An arginine on a loop of the target, an OmpR/PhoB-type domain-containing protein from Bacillales, met the starting minibinder in two ways, pairing its charge with acidic side chains while also resting against a valine. All structures and binding changes described here were computational predictions, not observations.

Target sequence: MYLDKDCYLDVSQEVLVKRGLRIHFSRIQFRILERLAQDICRPVSSEEIIAYAWGPHSLVSKDELYVYINRIRNRLEDNPKKPKYLLSVRGYGYILFQRVKDTDLLKKH

Starting binder, 66 residues: GEEKRRIIEKAIEELKENGASPKEAKNIYEAMMIILNEEDVGKLGSVDLSSVEAVVDFLEKVAYEQ

Here is the predicted structure of the unmutated complex.
Amino acid sequence: MYLDKDCYLDVSQEVLVKRGLRIHFSRIQFRILERLAQDICRPVSSEEIIAYAWGPHSLVSKDELYVYINRIRNRLEDNPKKPKYLLSVRGYGYILFQRVKDTDLLKKH
Amino acid sequence: GEEKRRIIEKAIEELKENGASPKEAKNIYEAMMIILNEEDVGKLGSVDLSSVEAVVDFLEKVAYEQ
Repeated sequence: MYLDKDCYLDVSQEVLVKRGLRIHFSRIQFRILERLAQDICRPVSSEEIIAYAWGPHSLVSKDELYVYINRIRNRLEDNPKKPKYLLSVRGYGYILFQRVKDTDLLKKH
Repeated sequence: GEEKRRIIEKAIEELKENGASPKEAKNIYEAMMIILNEEDVGKLGSVDLSSVEAVVDFLEKVAYEQ
């Protein structure tokens, strides 16, 4: 799954390939990314992300999720302080944006 | 409300006409419904709806500013 021309998420191998470099995440970090990627470009609630990453009976807070989101951004984003792919949706959860899907999607014909 | 939904539906139909896949259009519809308030929906008229990239940029900007 390409997030951009030089950034793709290999869900089956659990790695990010960014500018040709393989970037590994912790298991929890990768599960968060995986859940968001299942609904790429669609917001996923914090509760749903937590249940997927830590399990449906987890006591993990939204504040702890925020810590993991920031760790993911540090590896995923060119500028973690101005994210382009992994954004917060205030009062709801998070969204993973895809900037480029296939080159032909942006061209009619 | 209902006017917001109608405006978003029209934008999504235009994206589909310009080549957005059914899954892509559904996901962007849901994103618009969740992210955009009534004021932001009014700004859709200035967004290049022939470009999924332009729509994603708009949604990113609105989400970041909130």

That arginine, target Arg99, formed salt bridges with Asp57 and Glu60 on the binder's fourth helix, whose Val56 and Leu59 covered target Phe97. The binder's second helix lay along the target loop from Ile40 to Pro43 and reached target Val89 and Tyr92. Each design below introduced substitutions into the baseline, the best binder so far.

The first design was N27E+E60F. Binder Asn27 had hydrogen-bonded to the backbone of target Ile40 and leaned on Cys41 and Arg42, while binder Glu60 had touched target Leu87 besides pairing with Arg99. With these substitutions introduced, predicted affinity fell. No reliable pose emerged, but sacrificing a hydrogen bond and a salt bridge was a plausible cause.

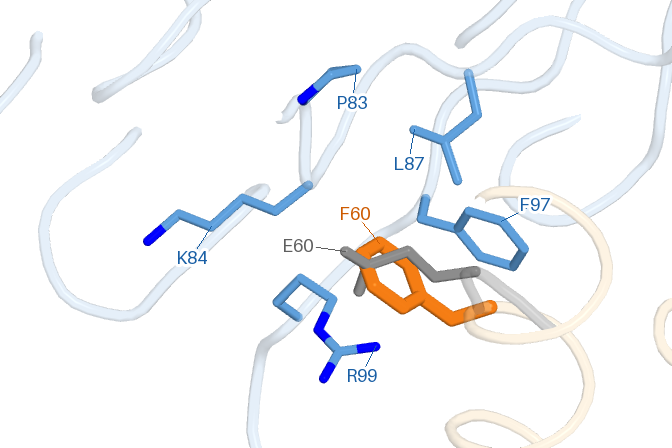
E60F is shown near target Lys84, Leu87, Phe97 and Arg99, with the old side chain gray, the new one orange and target residues blue. The close-ups each come from a single predicted structure, whose polar contacts are dashed; the description keeps to bonds found in a majority of the models.

K23G+Y64R altered two peripheral residues. Binder Lys23 had grazed target Gln38, and binder Tyr64 had brushed target Lys81, Lys82, Pro83 and Leu87. The computed effect on binding was a reduction. The pose was uncertain; glycine may have loosened the second helix, or nearby target lysines may have repelled the arginine.

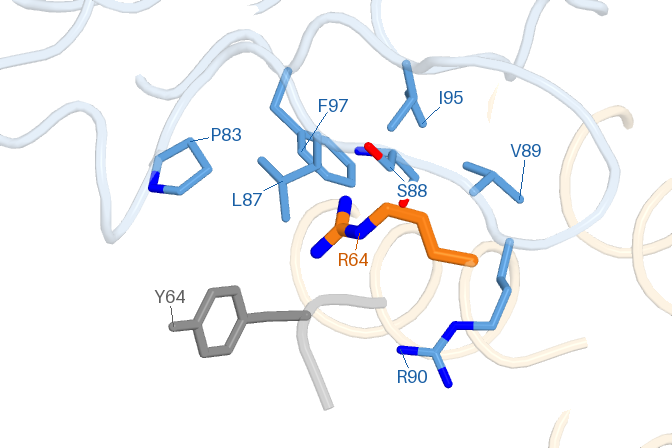
Y64R is overlaid on the baseline pose near target Pro83, Leu87 and Arg90.

In N27Q+E65W+Q66D, the amide bonded to target Ile40 was lengthened. Binder Glu65 had skimmed target Arg90, to which binder Gln66 had made a backbone hydrogen bond. Predicted binding was lower. The new contacts could not be assigned, though glutamine's extra methylene could have carried its amide past the target backbone.

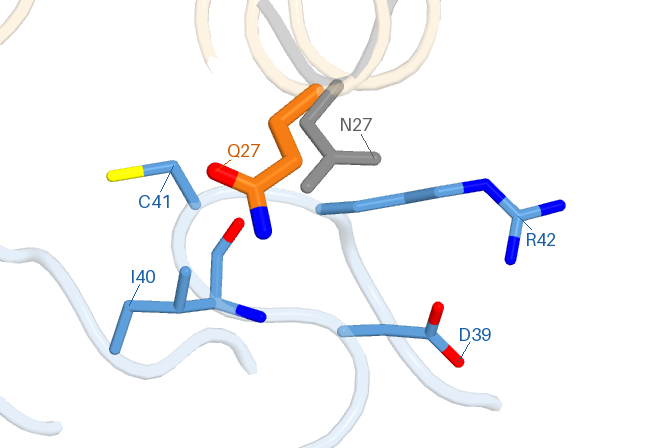
N27Q is overlaid on the baseline pose beside target Ile40, Cys41 and Arg42.

Next came N18Y+V56L+A63L. Binder Asn18 had lacked a stable partner, Val56 had sat against target Phe97 and Arg99, and binder Ala63 had just reached target Leu87 and Ser88. Relative to the baseline, modelled affinity was lowered, and the binder could not be placed reliably. Crowding at the already packed position 56 was one possibility, although all three side chains had grown.

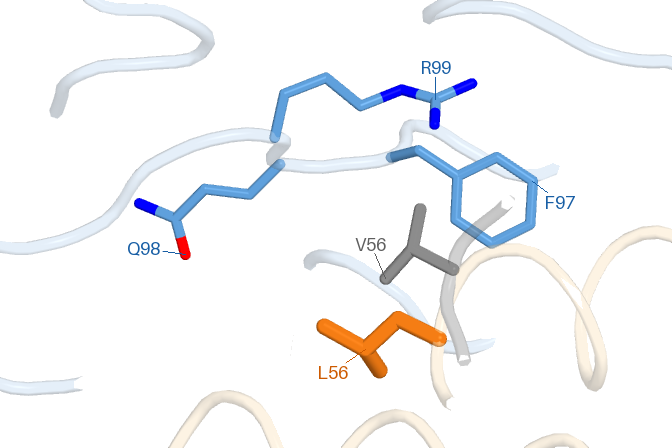
V56L is overlaid on the baseline pose beside target Phe97, Gln98 and Arg99.

N18Y+Y64K combined the same first-helix substitution with replacement of the tyrosine bordering target Lys81 to Pro83. Introducing the pair gave a decline in predicted binding, with no dependable pose. Like arginine before it, lysine brought positive charge toward a lysine-rich target loop, which suggested repulsion.

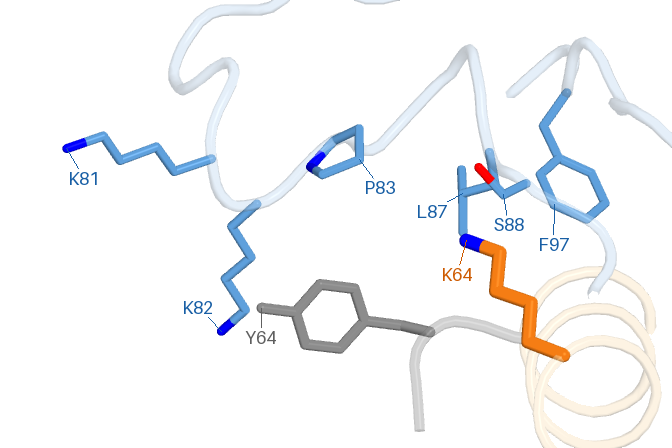
Y64K is overlaid on the baseline pose near target Lys81, Lys82 and Pro83.

I34F+A63L enlarged binder Ile34, which had nestled against target Pro43 and Tyr92, along with the alanine near target Leu87. With both in place, computed affinity fell. The geometry remained unresolved. A rigid ring may have fitted poorly where isoleucine had lain, but neither substitution was tested alone.

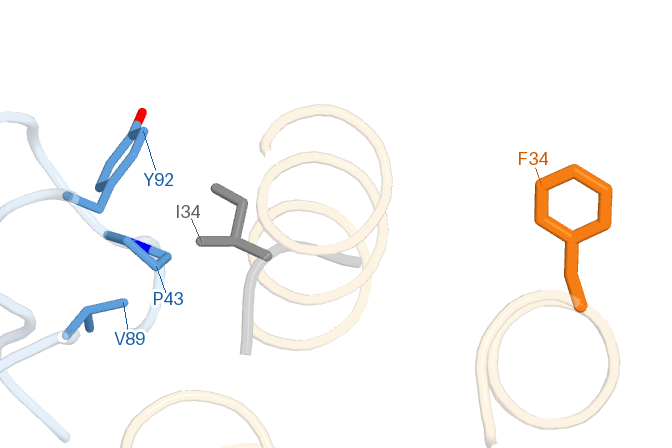
I34F is overlaid on the baseline pose among target Pro43, Val89 and Tyr92.

N18Y+I35L changed the noncontacting binder Asn18 and also Ile35, which had rested on target Val89. The predicted effect, judged against the baseline, was neutral, and neither substitution was kept. Leucine preserved size and hydrophobicity, which may have sufficed, although the pose was too uncertain to confirm this.

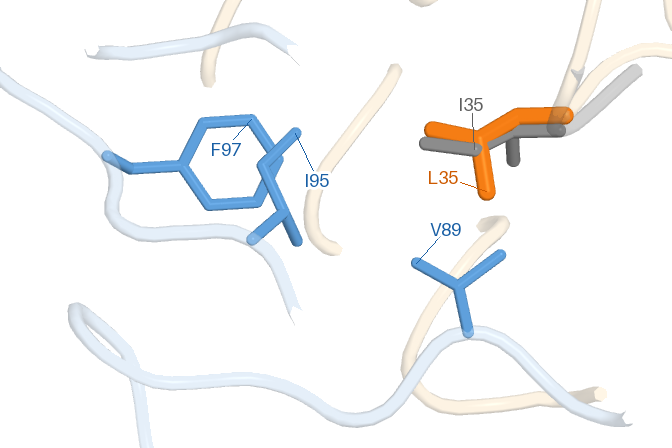
I35L is shown with target Val89, Ile95 and Phe97.

For N18Y+I34V, which repeated the tyrosine and shortened the side chain facing target Pro43 and Tyr92, computed binding was steady, so the baseline stood. Binder Val34 retained both contacts, while Tyr18 found no lasting partner. The lost carbon appeared dispensable. Tyr18 also seemed harmless, which pointed to its companion substitutions as the source of the earlier losses.

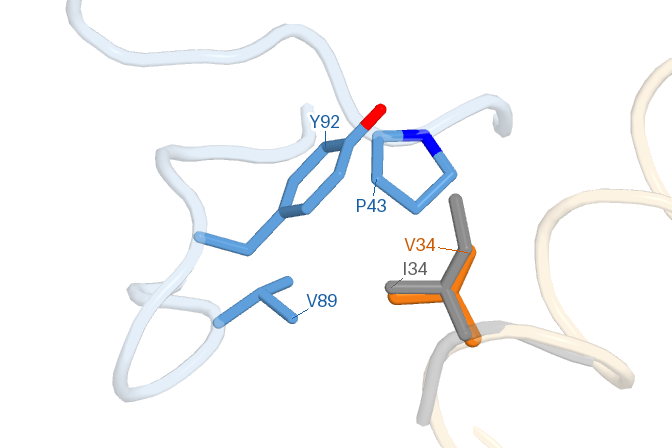
I34V is shown with target Pro43, Val89 and Tyr92.

N27D+V52F+E65F replaced the hydrogen-bond partner of target Ile40, a valine with no consistent target contact, and the glutamate at the edge of target Arg90. Expected affinity was lowered, and no trustworthy pose resulted. Aspartate resembles asparagine in shape, but its charged side chain cannot donate a hydrogen bond, a difference that may have mattered alongside the two added rings.

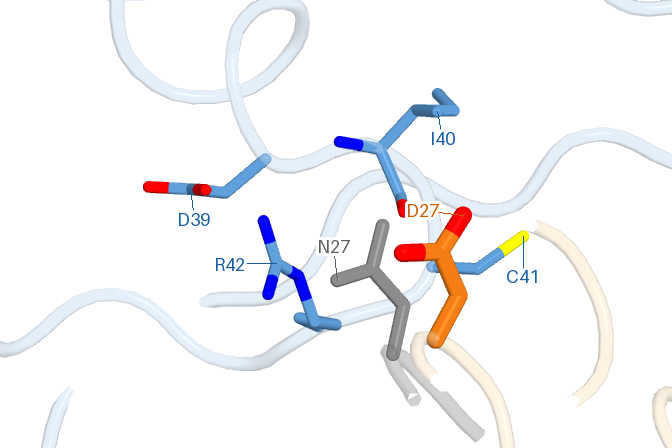
N27D is shown beside target Asp39, Ile40, Cys41 and Arg42.

In N18H+E24L, binder Asn18 had been out of steady contact, and Glu24, on the second helix, had only grazed target Lys101. Introducing the pair gave a large improvement in predicted binding, and this design became the baseline. Binder Leu24 now packed against target Cys41, and binder His18 lightly touched target Leu106. Elsewhere, binder Ser51 gained a hydrogen bond to target Asp102, and binder Val52 met target Leu105.

Leucine can cover a cysteine without the cost of stripping water from a carboxylate, so Leu24 offered the more obvious explanation. Its share could not, however, be separated from that of His18.

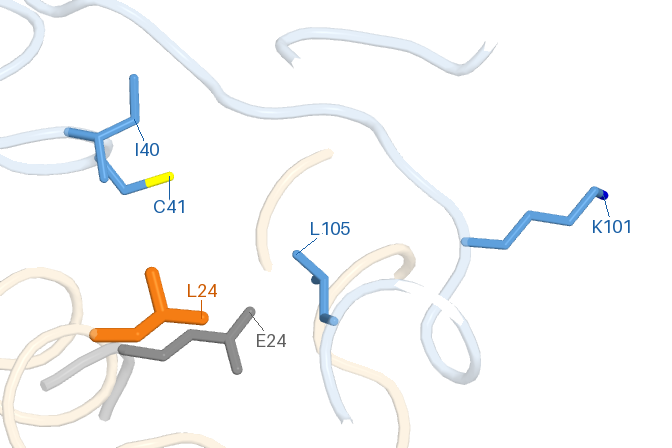
E24L is shown with target Ile40, Cys41, Lys101 and Leu105.

K16I+A63L+Y64N was built on that baseline, in which binder Lys16 had no regular partner, Ala63 scarcely reached target Leu87 and Ser88, and binder Tyr64 lay against target Lys82 and Pro83. With the three introduced, predicted affinity rose, and all were carried forward. Binder Leu63 engaged target Leu87, Val89 and Phe97, whereas binder Asn64 merely brushed target Pro83 and Leu87, and binder Ile16 stayed off the interface.

Leucine probably filled a hydrophobic patch that alanine had left open. Yet A63L had also appeared in two losing designs, so any benefit was either outweighed there or dependent on the surrounding substitutions.

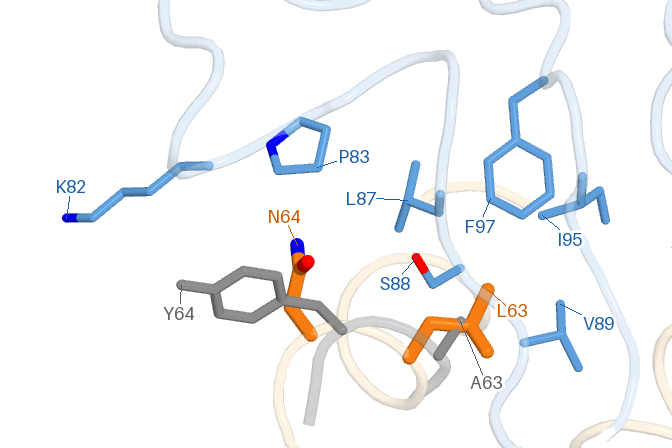
A63L+Y64N is shown with target Lys82, Pro83, Leu87, Val89 and Phe97.

N27S+V41K+D57A removed the amide bonded to target Ile40, a third-helix valine outside the interface, and an aspartate paired with target Arg99. The computed effect on binding was a large reduction. Without a dependable pose the cause stayed open, but weakening polar anchors on both contact helices at once seemed likely to be costly.

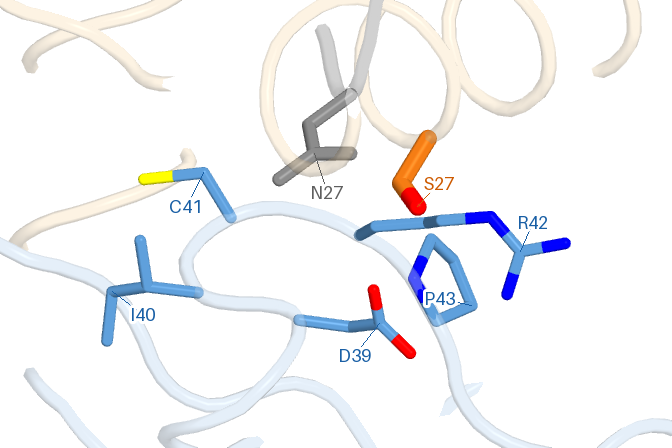
N27S is overlaid on the baseline pose along target Asp39 to Pro43.

In K23L+N27Y+V52R, binder Asn27 had held target Ile40 and Arg42, while binder Lys23 and Val52 had made glancing contacts with target Gln38 and Asp102, respectively. Predicted binding was far lower. The binder shifted, and none of the new residues found a steady partner. Binder Glu30 also lost its packing on target Arg42, as did binder Ile35 on target Pro43. Tyrosine may have been too bulky to let the second helix settle against the loop.

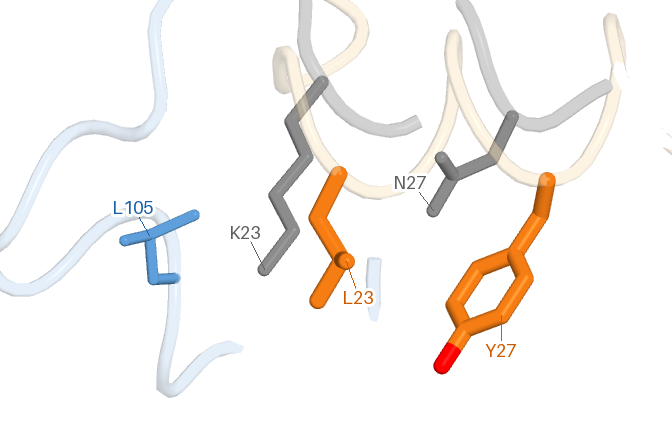
K23L+N27Y is shown with target Leu105, the old binder superimposed on the new pose.

H18Y+E30S+E53D followed. Binder His18 no longer had a persistent contact, Glu30 had both packed and formed a salt bridge with target Arg42, and binder Glu53 had lain against target Lys101. Modelled affinity was sharply lowered. No pose was secure, but serine lacked the charge and length to engage Arg42 as before, and aspartate may have fallen short of Lys101.

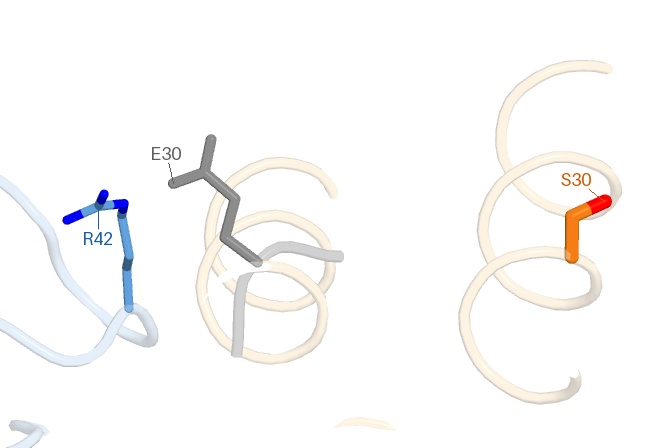
E30S is overlaid on the baseline pose beside target Arg42.

N27I+I34W replaced the asparagine at target Ile40 and the isoleucine against target Pro43 and Tyr92. Introducing them gave a steep decline in predicted binding and left the placement uncertain. Isoleucine had no side-chain hydrogen bond to offer, and tryptophan, like phenylalanine earlier, may have overfilled a site for which valine had been enough.

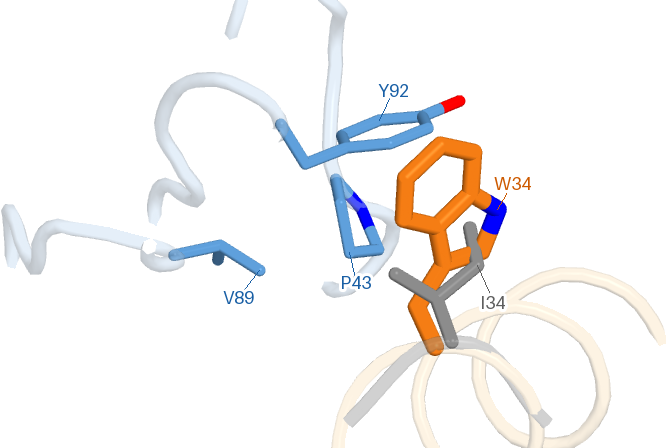
I34W is overlaid on the baseline pose among target Pro43, Val89 and Tyr92.

L24M+Q66V exchanged the leucine on target Cys41 and the terminal glutamine, by then only grazing target Arg90. With these introduced, computed affinity held steady, and the baseline was retained. Binder Met24 still covered the cysteine, and binder Val66 packed against the arginine without evident net gain. Position 24 apparently accepted either medium-sized nonpolar side chain.

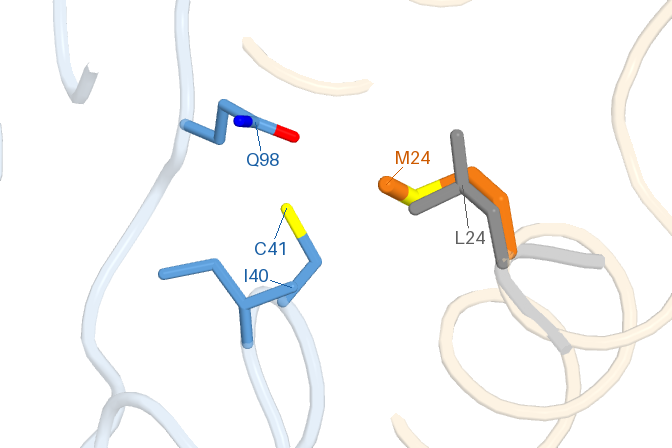
L24M is shown with target Ile40, Cys41 and Gln98.

In K23R+S50Q+L63F, binder Lys23 had skimmed target Gln38, binder loop residue Ser50 had lacked a stable contact, and Leu63 had fitted against target Leu87, Val89 and Phe97. The predicted effect was a large reduction in binding. New contacts could not be established, but a broad, flat ring may have been unable to occupy leucine's space.

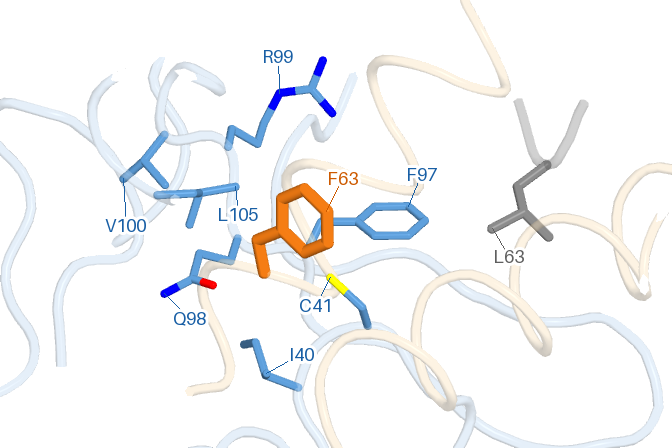
L63F is overlaid on the baseline pose, with target Cys41, Phe97 and Arg99 among the residues drawn.

For E30N+E53F, which replaced the glutamates lying against target Arg42 and Lys101, expected binding was much lower. The binder had no well-defined placement. Both designs that altered this pair had fared badly, suggesting that long acidic side chains suited these basic partners, without revealing which glutamate mattered more.

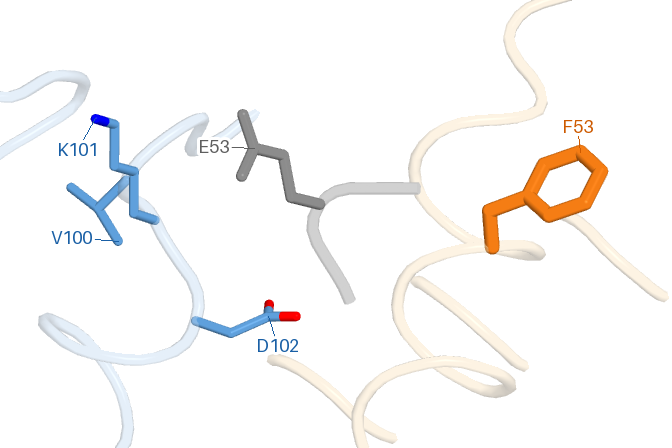
E53F is overlaid on the baseline pose near target Val100, Lys101 and Asp102.

N27S+V52P changed the asparagine contacting target Ile40 and Arg42 and the valine just touching target Asp102. Relative to the baseline, predicted affinity was lowered. Binder Ser27 sat against target Cys41 and Arg42 but lacked the backbone hydrogen bond. Binder Pro52 made no steady contact, and Glu60 gained packing against target Arg99. The missing bond, or proline's disturbance of the fourth helix, could have explained the loss.

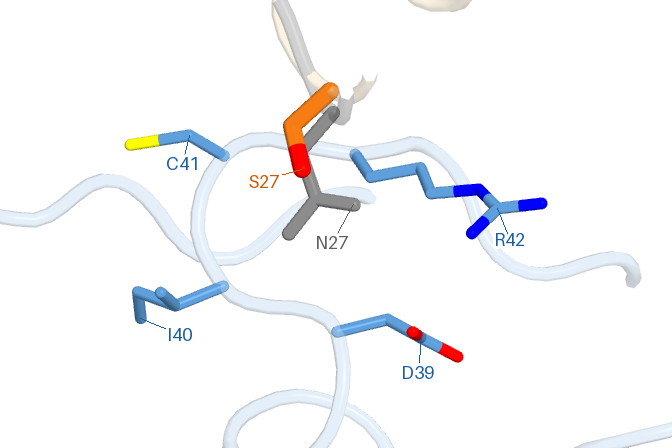
N27S is shown beside target Asp39, Ile40, Cys41 and Arg42.

The best design overall therefore carried K16I+N18H+E24L+A63L+Y64N. Its interface was modelled with confidence, and its predicted binding was far better than that of the starting binder.

Final sequence: GEEKRRIIEKAIEELIEHGASPKLAKNIYEAMMIILNEEDVGKLGSVDLSSVEAVVDFLEKVLNEQ

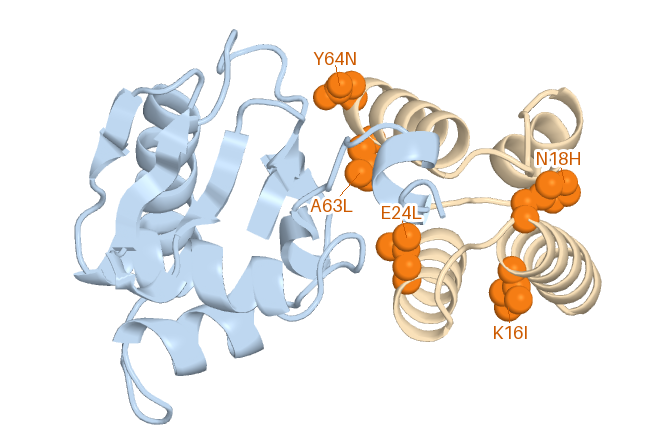
The whole final complex is shown with the target pale blue, the binder pale orange and the substituted side chains as orange spheres.

The predictions favored two binder helices that combined fitted hydrophobic contacts with polar anchors. On the second helix, this meant leucine or methionine at 24 for target Cys41, asparagine at 27 for the backbone of target Ile40, and glutamate at 30 for target Arg42. Isoleucine or valine at 34 suited target Pro43 and Tyr92, with binder Ala31 and Ile35 also covering the proline. On the fourth helix, binder Val56, Leu59 and Leu63 together covered target Leu87, Val89 and Phe97, binder Asp57 and Glu60 paired with target Arg99, and binder Glu53 lay against target Lys101.

The predictions disfavored designs that replaced binder Asn27, removed the interface's acidic residues, put aromatic rings at 34 or 63, or placed positive charge at 64. Since substitutions always came in groups, these preferences remained inferences, but together they pointed to moderate aliphatic side chains on the target's nonpolar patches, acids opposite its arginines, and a short amide against its exposed loop backbone.